Biochemist: What are we binding, and where? I have two sequences to work from.
Target, SecB: MELNKQILQTFVREAHVRDFESHSEEPTVMHRIDYEKSQEDPHLFEFKLTFMFGHFGTQVDGVIESTLLIQADSEIDILQEIKANEIMFALPLYAKASALVTKLSEDRGQFPIIVPIEIWLEQ
Starting binder, 64 residues: ERYRGYAPNPPFESIEETIEMLKRLKEDEEASAEEDDDPDATEDIIEMFEDFIEIYEEKLKEEQ

The two are predicted to dock like this:
């Protein structure tokens, strides 16, 4: 019934920070999730998050990769569950993206930009 | 088999303004790409902007 998810590793492939010009009072958020099942271990999944965040004059964009070990207590189709809940399985990568935005923005202006995890979940 | 999901957040009031912004973001990334240590990851970022441009261009056609 339940899925057990373990993060084996997470790393940043690329991170850029640059000035961002926008007329909007709302943050600009874009992200793309890629994932695939490992050919060597059916419980290992490779996730990739490509993202852009722009707000308060600062833009951060990057690529984060993570290897997840996902196991089920029963005969659940793990890949189908991921397809149905992609963002929820990628939450660790989104948390890392939020941390990156804060880290890379902290010395560019008057305050670090805080990115609540919910910003990535809104459509 | 690889899978890809998108979760765009519309940053502007119009689809056309969103497309214009995306094209600028792509051009800026392309202009700085030549010295990157990880060109495959840089290409992923550019591709994401291209994918969103295509998505929003399709949305614009549906409104017409």

Structural biologist: SecB is a bacterial chaperone that helps keep proteins unfolded for export; this sequence may be only one domain of it. The site centers on a target strand from T28 to E36. Beside it lie the strand residues T50, F51, M52, D61 and V63, and helix residues L79, K83 and E86. Greasy patches alternate with charges such as E14, R18, R32, D34 and K48. The binder lays its first strand along the target's strand and packs two helices nearby. Treat every structure and every effect on binding here as a model's reasonable guess, not a measurement.

Biochemist: Take A7I with E47K. In the starting design, A7 pairs backbone to backbone with the target's H31 and packs on it, while E47 forms a salt bridge with the target's R32. What happens?

Structural biologist: This mutant is predicted to bind worse. I7 loses the H31 pairing and only grazes V29, M30 and Q123, and K47 finds no steady partner. K47 is now positive, like R32, which probably hurts, but the two edits can't be separated. The starting design remains the running best.

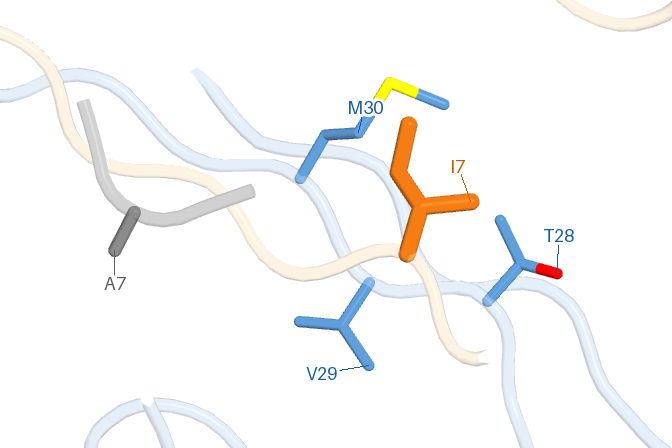
Close-up of A7I, with the old side chain gray, the new one orange and target residues T28, V29 and M30 blue; the old binder is laid onto the new pose. Each close-up shows one of several predicted models, with close polar atoms joined by dashes; only those that persist from model to model count as bonds in the text.

Biochemist: Next, R4F, P11H, E47W and F49T together. R4 bridges to the target's D34 and packs on R32, E47 bridges to R32, F49 packs on M30 and M52, and P11 has no steady contact.

Structural biologist: The calculation strongly disfavors it. The model can't place this mutant with confidence, so there are no new contacts to read. The set removes two charged partners and an aromatic ring from a greasy patch, a plausible cause, though no single edit can be blamed. The running best is unchanged.

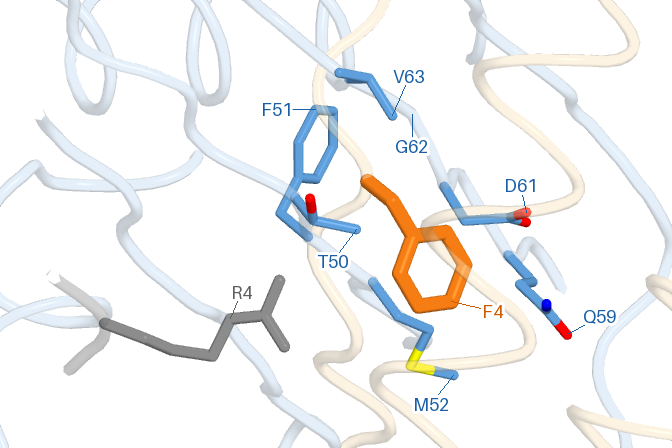
Close-up of R4F, the variant laid onto the earlier design's pose, with target residues T50, F51, M52, Q59, D61, G62 and V63.

Biochemist: What about Y3E alone? Y3 pairs through its backbone with the target's Y35 and packs on Y35, L79 and K83.

Structural biologist: The edit is predicted to destabilize the complex. E3 keeps the backbone pairing and still touches Y35 and L79, but its contact with K83 goes, and no salt bridge replaces it. Elsewhere, A7 loses its pairing with H31. A likely reason is that a charged side chain suits the greasy L79 less well than a tyrosine ring does. We stay with the starting design.

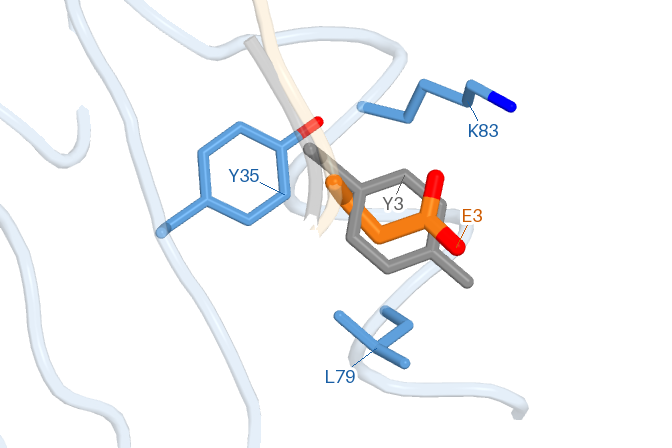
Close-up of Y3E with target residues Y35, L79 and K83.

Biochemist: Now R4Y, M21R, D36M and I45L. R4 has its D34 bridge, M21 packs on the target's T28, D36 hydrogen-bonds to H16 but sits near the like-charged E14, and I45 packs on T50, D61, G62 and V63.

Structural biologist: Computed binding goes down sharply, again without a trustworthy pose. Losing the positive charge opposite D34 may contribute, but four edits at once hide the cause. The running best stands.

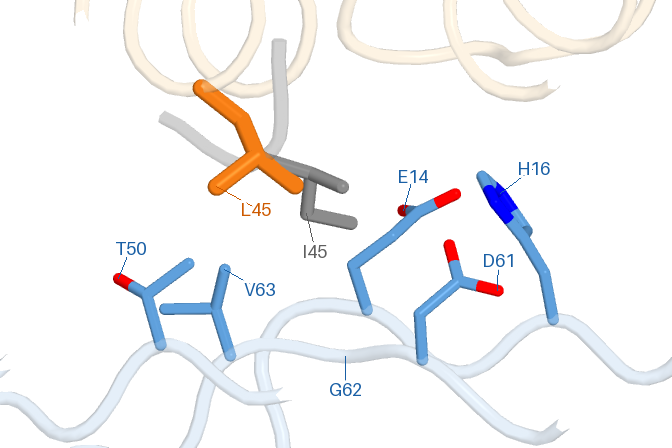
Close-up of I45L, the variant laid onto the earlier design's pose, with target residues E14, H16, T50, D61, G62 and V63.

Biochemist: And Y3W, D44N, D51E and F52E? Y3 is as before. D44 bridges to the target's R32 and K48, D51 bridges to R32, and F52 packs on M30 and H31.

Structural biologist: The predicted effect is strongly negative, and the new pose is too uncertain to interpret. D51E keeps its charge, whereas D44N gives one up beside two positive residues and F52E puts one against greasy M30. Those two look the more suspect, but that is inference. Nothing is carried forward.

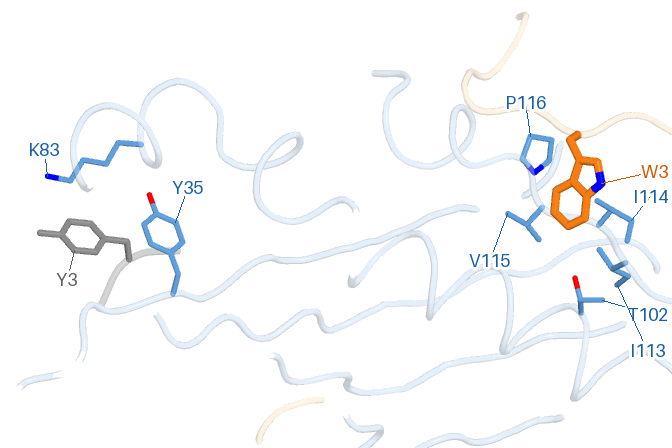
Close-up of Y3W, the variant laid onto the earlier design's pose, with target residues Y35, K83, T102, I113, I114, V115 and P116.

Biochemist: Then T42H, a single edit in the loop before the second helix. T42 only grazes the target's E14 and H16.

Structural biologist: This one is predicted to bind better, and it becomes the running best. H42 now packs on H16, probably because its larger aromatic ring offers more surface than threonine. There are costs: E29 loses a hydrogen bond to H16, and D38 loses its salt bridge with R13.

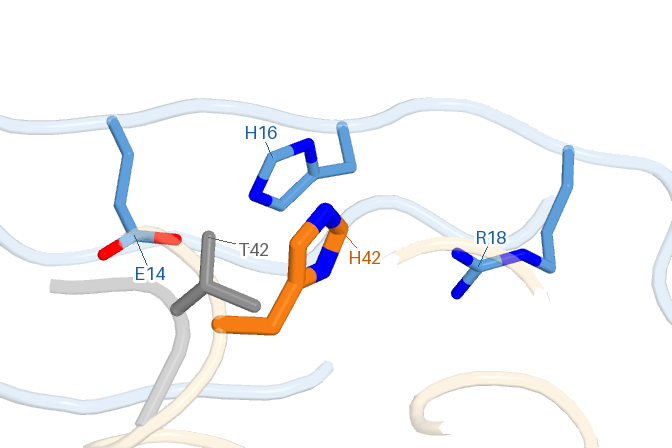
Close-up of T42H with target residues E14, H16 and R18.

Biochemist: On that background, consider Y6H, A41Q, D44L and I45L. Y6 packs on the target's R32, A41 grazes E14, D44 bridges to R32 and K48, and I45 packs on E14, D61, G62 and V63.

Structural biologist: Computed binding falls a long way. Q41 packs on E14 and V63, L44 on V63, and L45 on T50 and G62, while H6 makes only glancing contacts. L44 can't answer the charges of R32 and K48, which may outweigh the packing it gains. The T42H mutant stays in front.

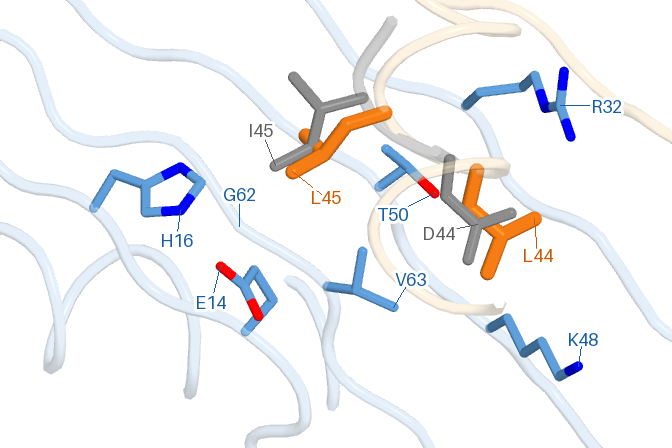
Close-up of I45L and D44L with target residues E14, H16, R32, K48, T50, G62 and V63.

Biochemist: How about E1S? E1 brushes the target's Y35, E36 and K37.

Structural biologist: The calculation sees almost no difference, so the edit isn't kept. S1 still brushes Y35 and E36. A residue with such light contact probably has little to lose.

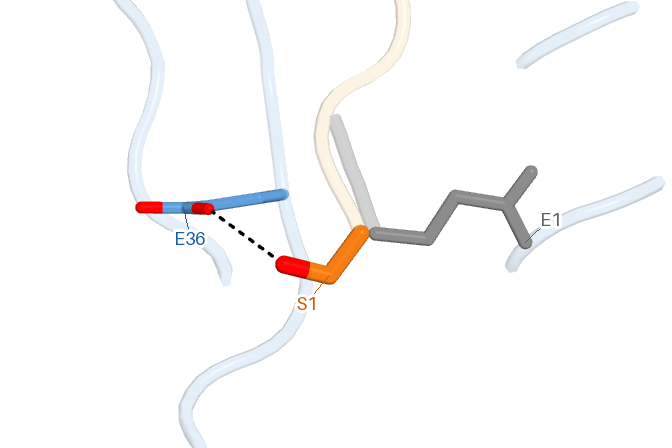
Close-up of E1S with target residue E36.

Biochemist: And A41E, where A41 barely reaches the target's E14?

Structural biologist: Again, predicted binding is about level, and the running best doesn't change. E41 packs on E14 and H16, but it brings a negative charge up to E14. Repulsion may cancel the extra contact.

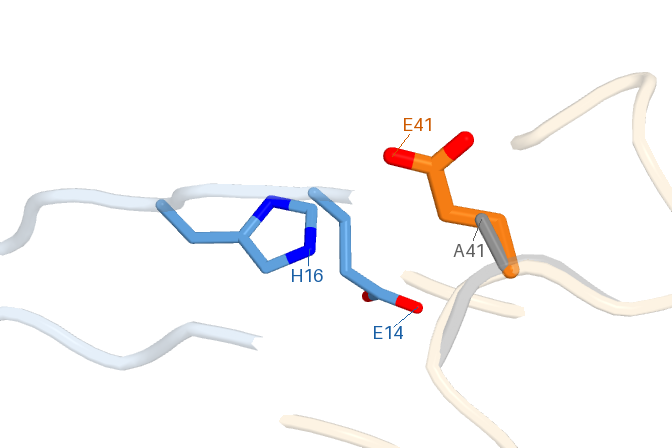
Close-up of A41E with target residues E14 and H16.

Biochemist: R4K with N9V keeps the positive charge at position 4. R4 bridges to the target's D34 and packs on R32 and D34; N9 grazes P27, T28 and V29.

Structural biologist: Even so, the mutant is predicted to bind much worse. K4 is left near the like-charged R32 without its D34 bridge, V9 only grazes Q123, and A7 loses its pairing with H31. Charge alone doesn't seem to secure the D34 contact, though N9V may share the blame. The edits are dropped.

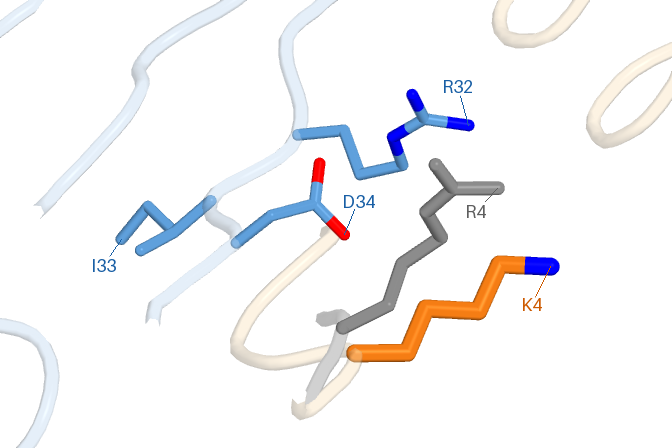
Close-up of R4K with target residues R32, I33 and D34.

Biochemist: Next, R2N, E29R, D44Y and F52I. R2 bridges to the target's E36, E29 to R18, and D44 to R32 and K48; F52 packs on M30.

Structural biologist: It is disfavored by a wide margin, with no reliable pose. Three charged partners disappear, and E29R sets positive against positive at R18. That fits the drop without proving which edit matters. The running best holds.

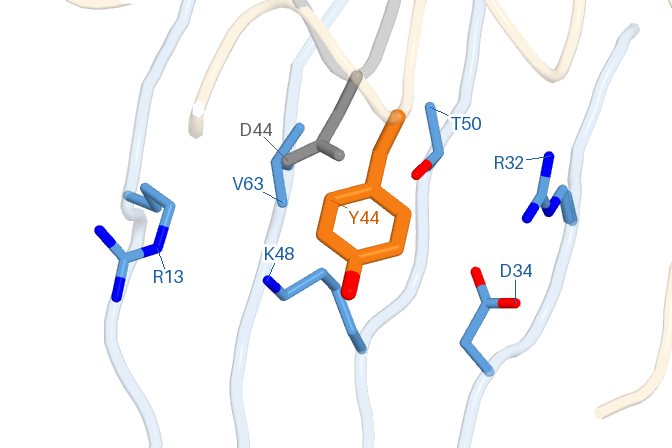
Close-up of D44Y with target residues R13, R32, D34, K48, T50 and V63.

Biochemist: E1S returns with Y3D, F12W and I45F. Y3 pairs with the target's Y35 and packs on Y35, L79 and K83, F12 packs on S24 and T28, and I45 on E14, D61, G62 and V63.

Structural biologist: The complex is predicted to be heavily destabilized. W12 packs on T28 and M30, and F45 adds H16 and T50 to its contacts. But D3 loses the Y35 pairing and only grazes I33 and D34. A negative charge near D34 is unwelcome, a reasonable suspicion since E1S alone is neutral. We keep the T42H mutant.

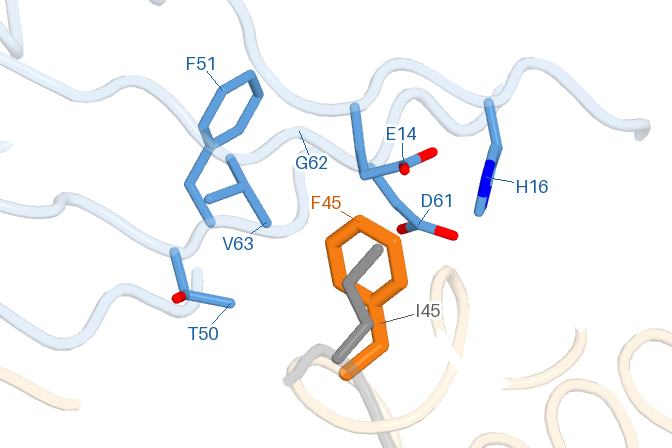
Close-up of I45F with target residues E14, H16, T50, F51, D61, G62 and V63.

Biochemist: F12A isolates that loop position. F12 packs on the target's S24 and T28.

Structural biologist: Computed binding goes down, so F12 stays. A12 merely grazes the same two residues, and H42 also loses its packing on H16. The small methyl group probably covers too little surface.

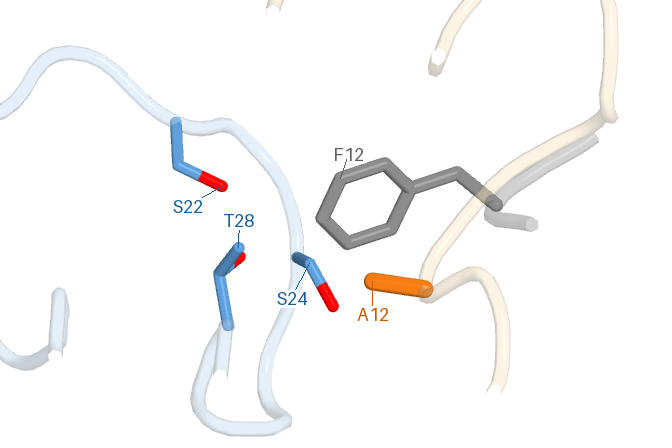
Close-up of F12A with target residues S22, S24 and T28.

Biochemist: Now A41K, D44T, M48N and F52L. A41 barely touches E14, D44 bridges to R32 and K48, M48 packs on M30, H31, R32, T50 and F51, and F52 packs on M30, all on the target.

Structural biologist: The prediction is far worse, and the pose can't be trusted. Polar M48N beside M30 and F51, and the lost charge at 44, are both plausible culprits. The running best is untouched.

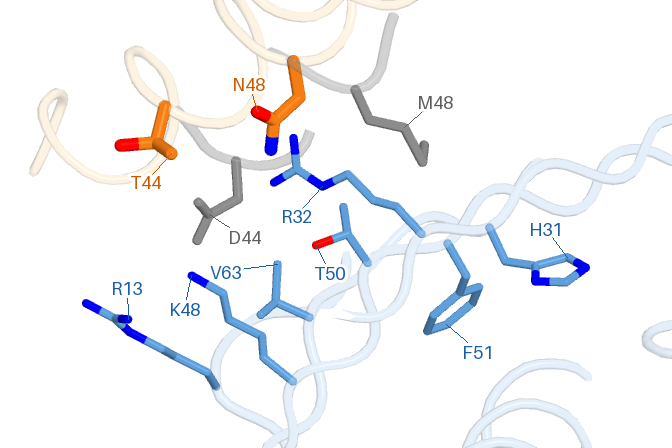
Close-up of M48N and D44T, the variant laid onto the earlier design's pose, with target residues R13, H31, R32, K48, T50, F51 and V63.

Biochemist: G5S and A7S both sit on the pairing strand. G5 pairs with the target's I33, and A7 pairs with H31 and packs on it.

Structural biologist: The pair is predicted to stabilize the complex, and both edits join T42H in the running best. Both backbone pairings survive. S5 adds a hydrogen bond to E86, and the S7 side chain adds one to the backbone of H31. Small polar groups seem to fit here, though the edits' shares are unknown.

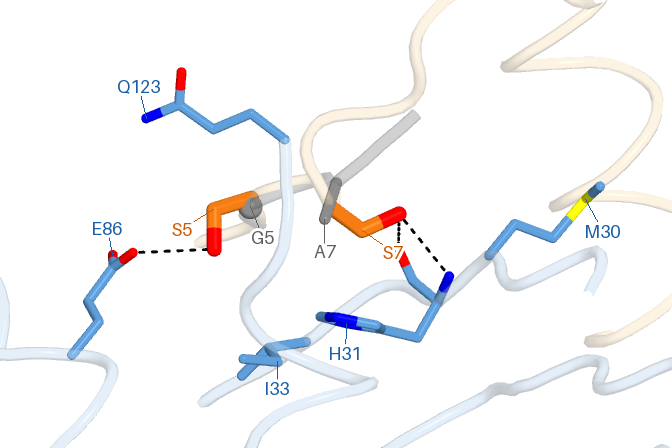
Close-up of A7S and G5S with target residues M30, H31, I33, E86 and Q123.

Biochemist: On top of those come Y3Q, P8L, N9S and P10T. Y3 has its Y35, L79 and K83 contacts, P8 and P10 pack on the target's Q123, and N9 grazes V29 and M30.

Structural biologist: The predicted effect is positive, so all four are carried forward. Q3 keeps Y3's contacts and adds a hydrogen bond to K83. L8 packs on M30, S9 pairs with the backbone of V29, and T10 only grazes P27. Greasy L8 against M30 makes sense, but the gain belongs to the group. One loss is the S7 side chain's bond to H31.

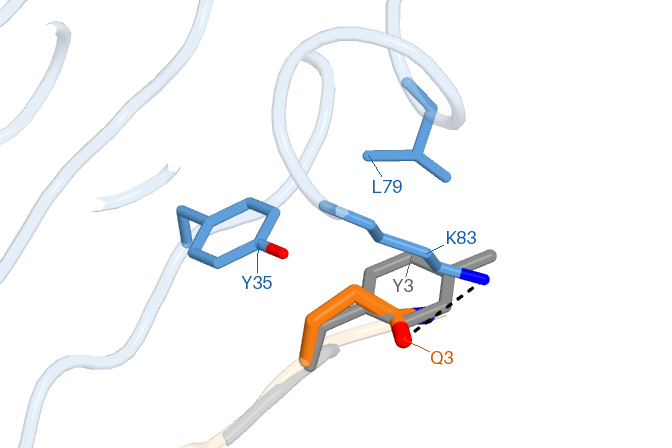
Close-up of Y3Q with target residues Y35, L79 and K83.

Biochemist: So which design comes out best overall?

Structural biologist: That mutant, with seven edits: Y3Q, G5S, A7S, P8L, N9S, P10T and T42H. It is predicted to bind far better than the starting design, with a confident modelled interface.
Best design: ERQRSYSLSTPFESIEETIEMLKRLKEDEEASAEEDDDPDAHEDIIEMFEDFIEIYEEKLKEEQ

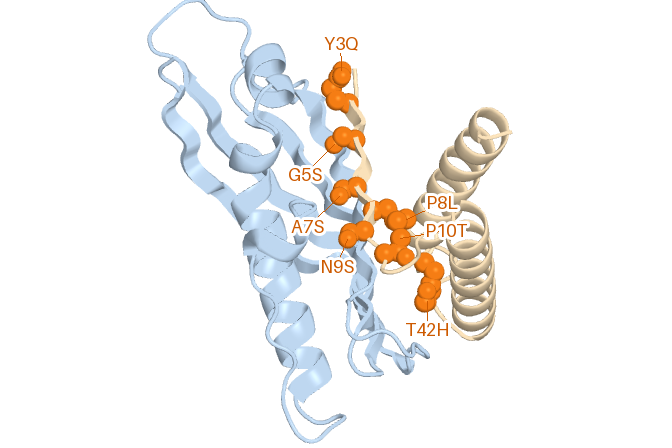
The whole final complex, target pale blue and binder pale orange, with the side chains that differ from the start as orange spheres.

Biochemist: What does this target want from a binder?

Structural biologist: The predictions favor a first strand that keeps its backbone pairing with V29, H31, I33 and Y35. Small serines suit positions 5, 7 and 9. Position 3 accepts neutral, polar Q, while E is disfavored alone and D within a group. R4 should probably stay: F, Y and K all appear in losing groups.

On the helices, keep greasy M48, F49 and F52 around M30, and I45 near V63. Keep acids D44 and E47 facing R32, and E29 facing R18. Changes at these positions appear only in losing groups, so each one's own weight is uncertain. F12 and H42 have the clearest support, each from a single edit: an aromatic over S24 and T28, and another against H16. Positions 1 and 41 look tolerant of the single edits tried. Above all, avoid losing the charges that answer R32, K48 and D34, or putting polar or charged groups against M30.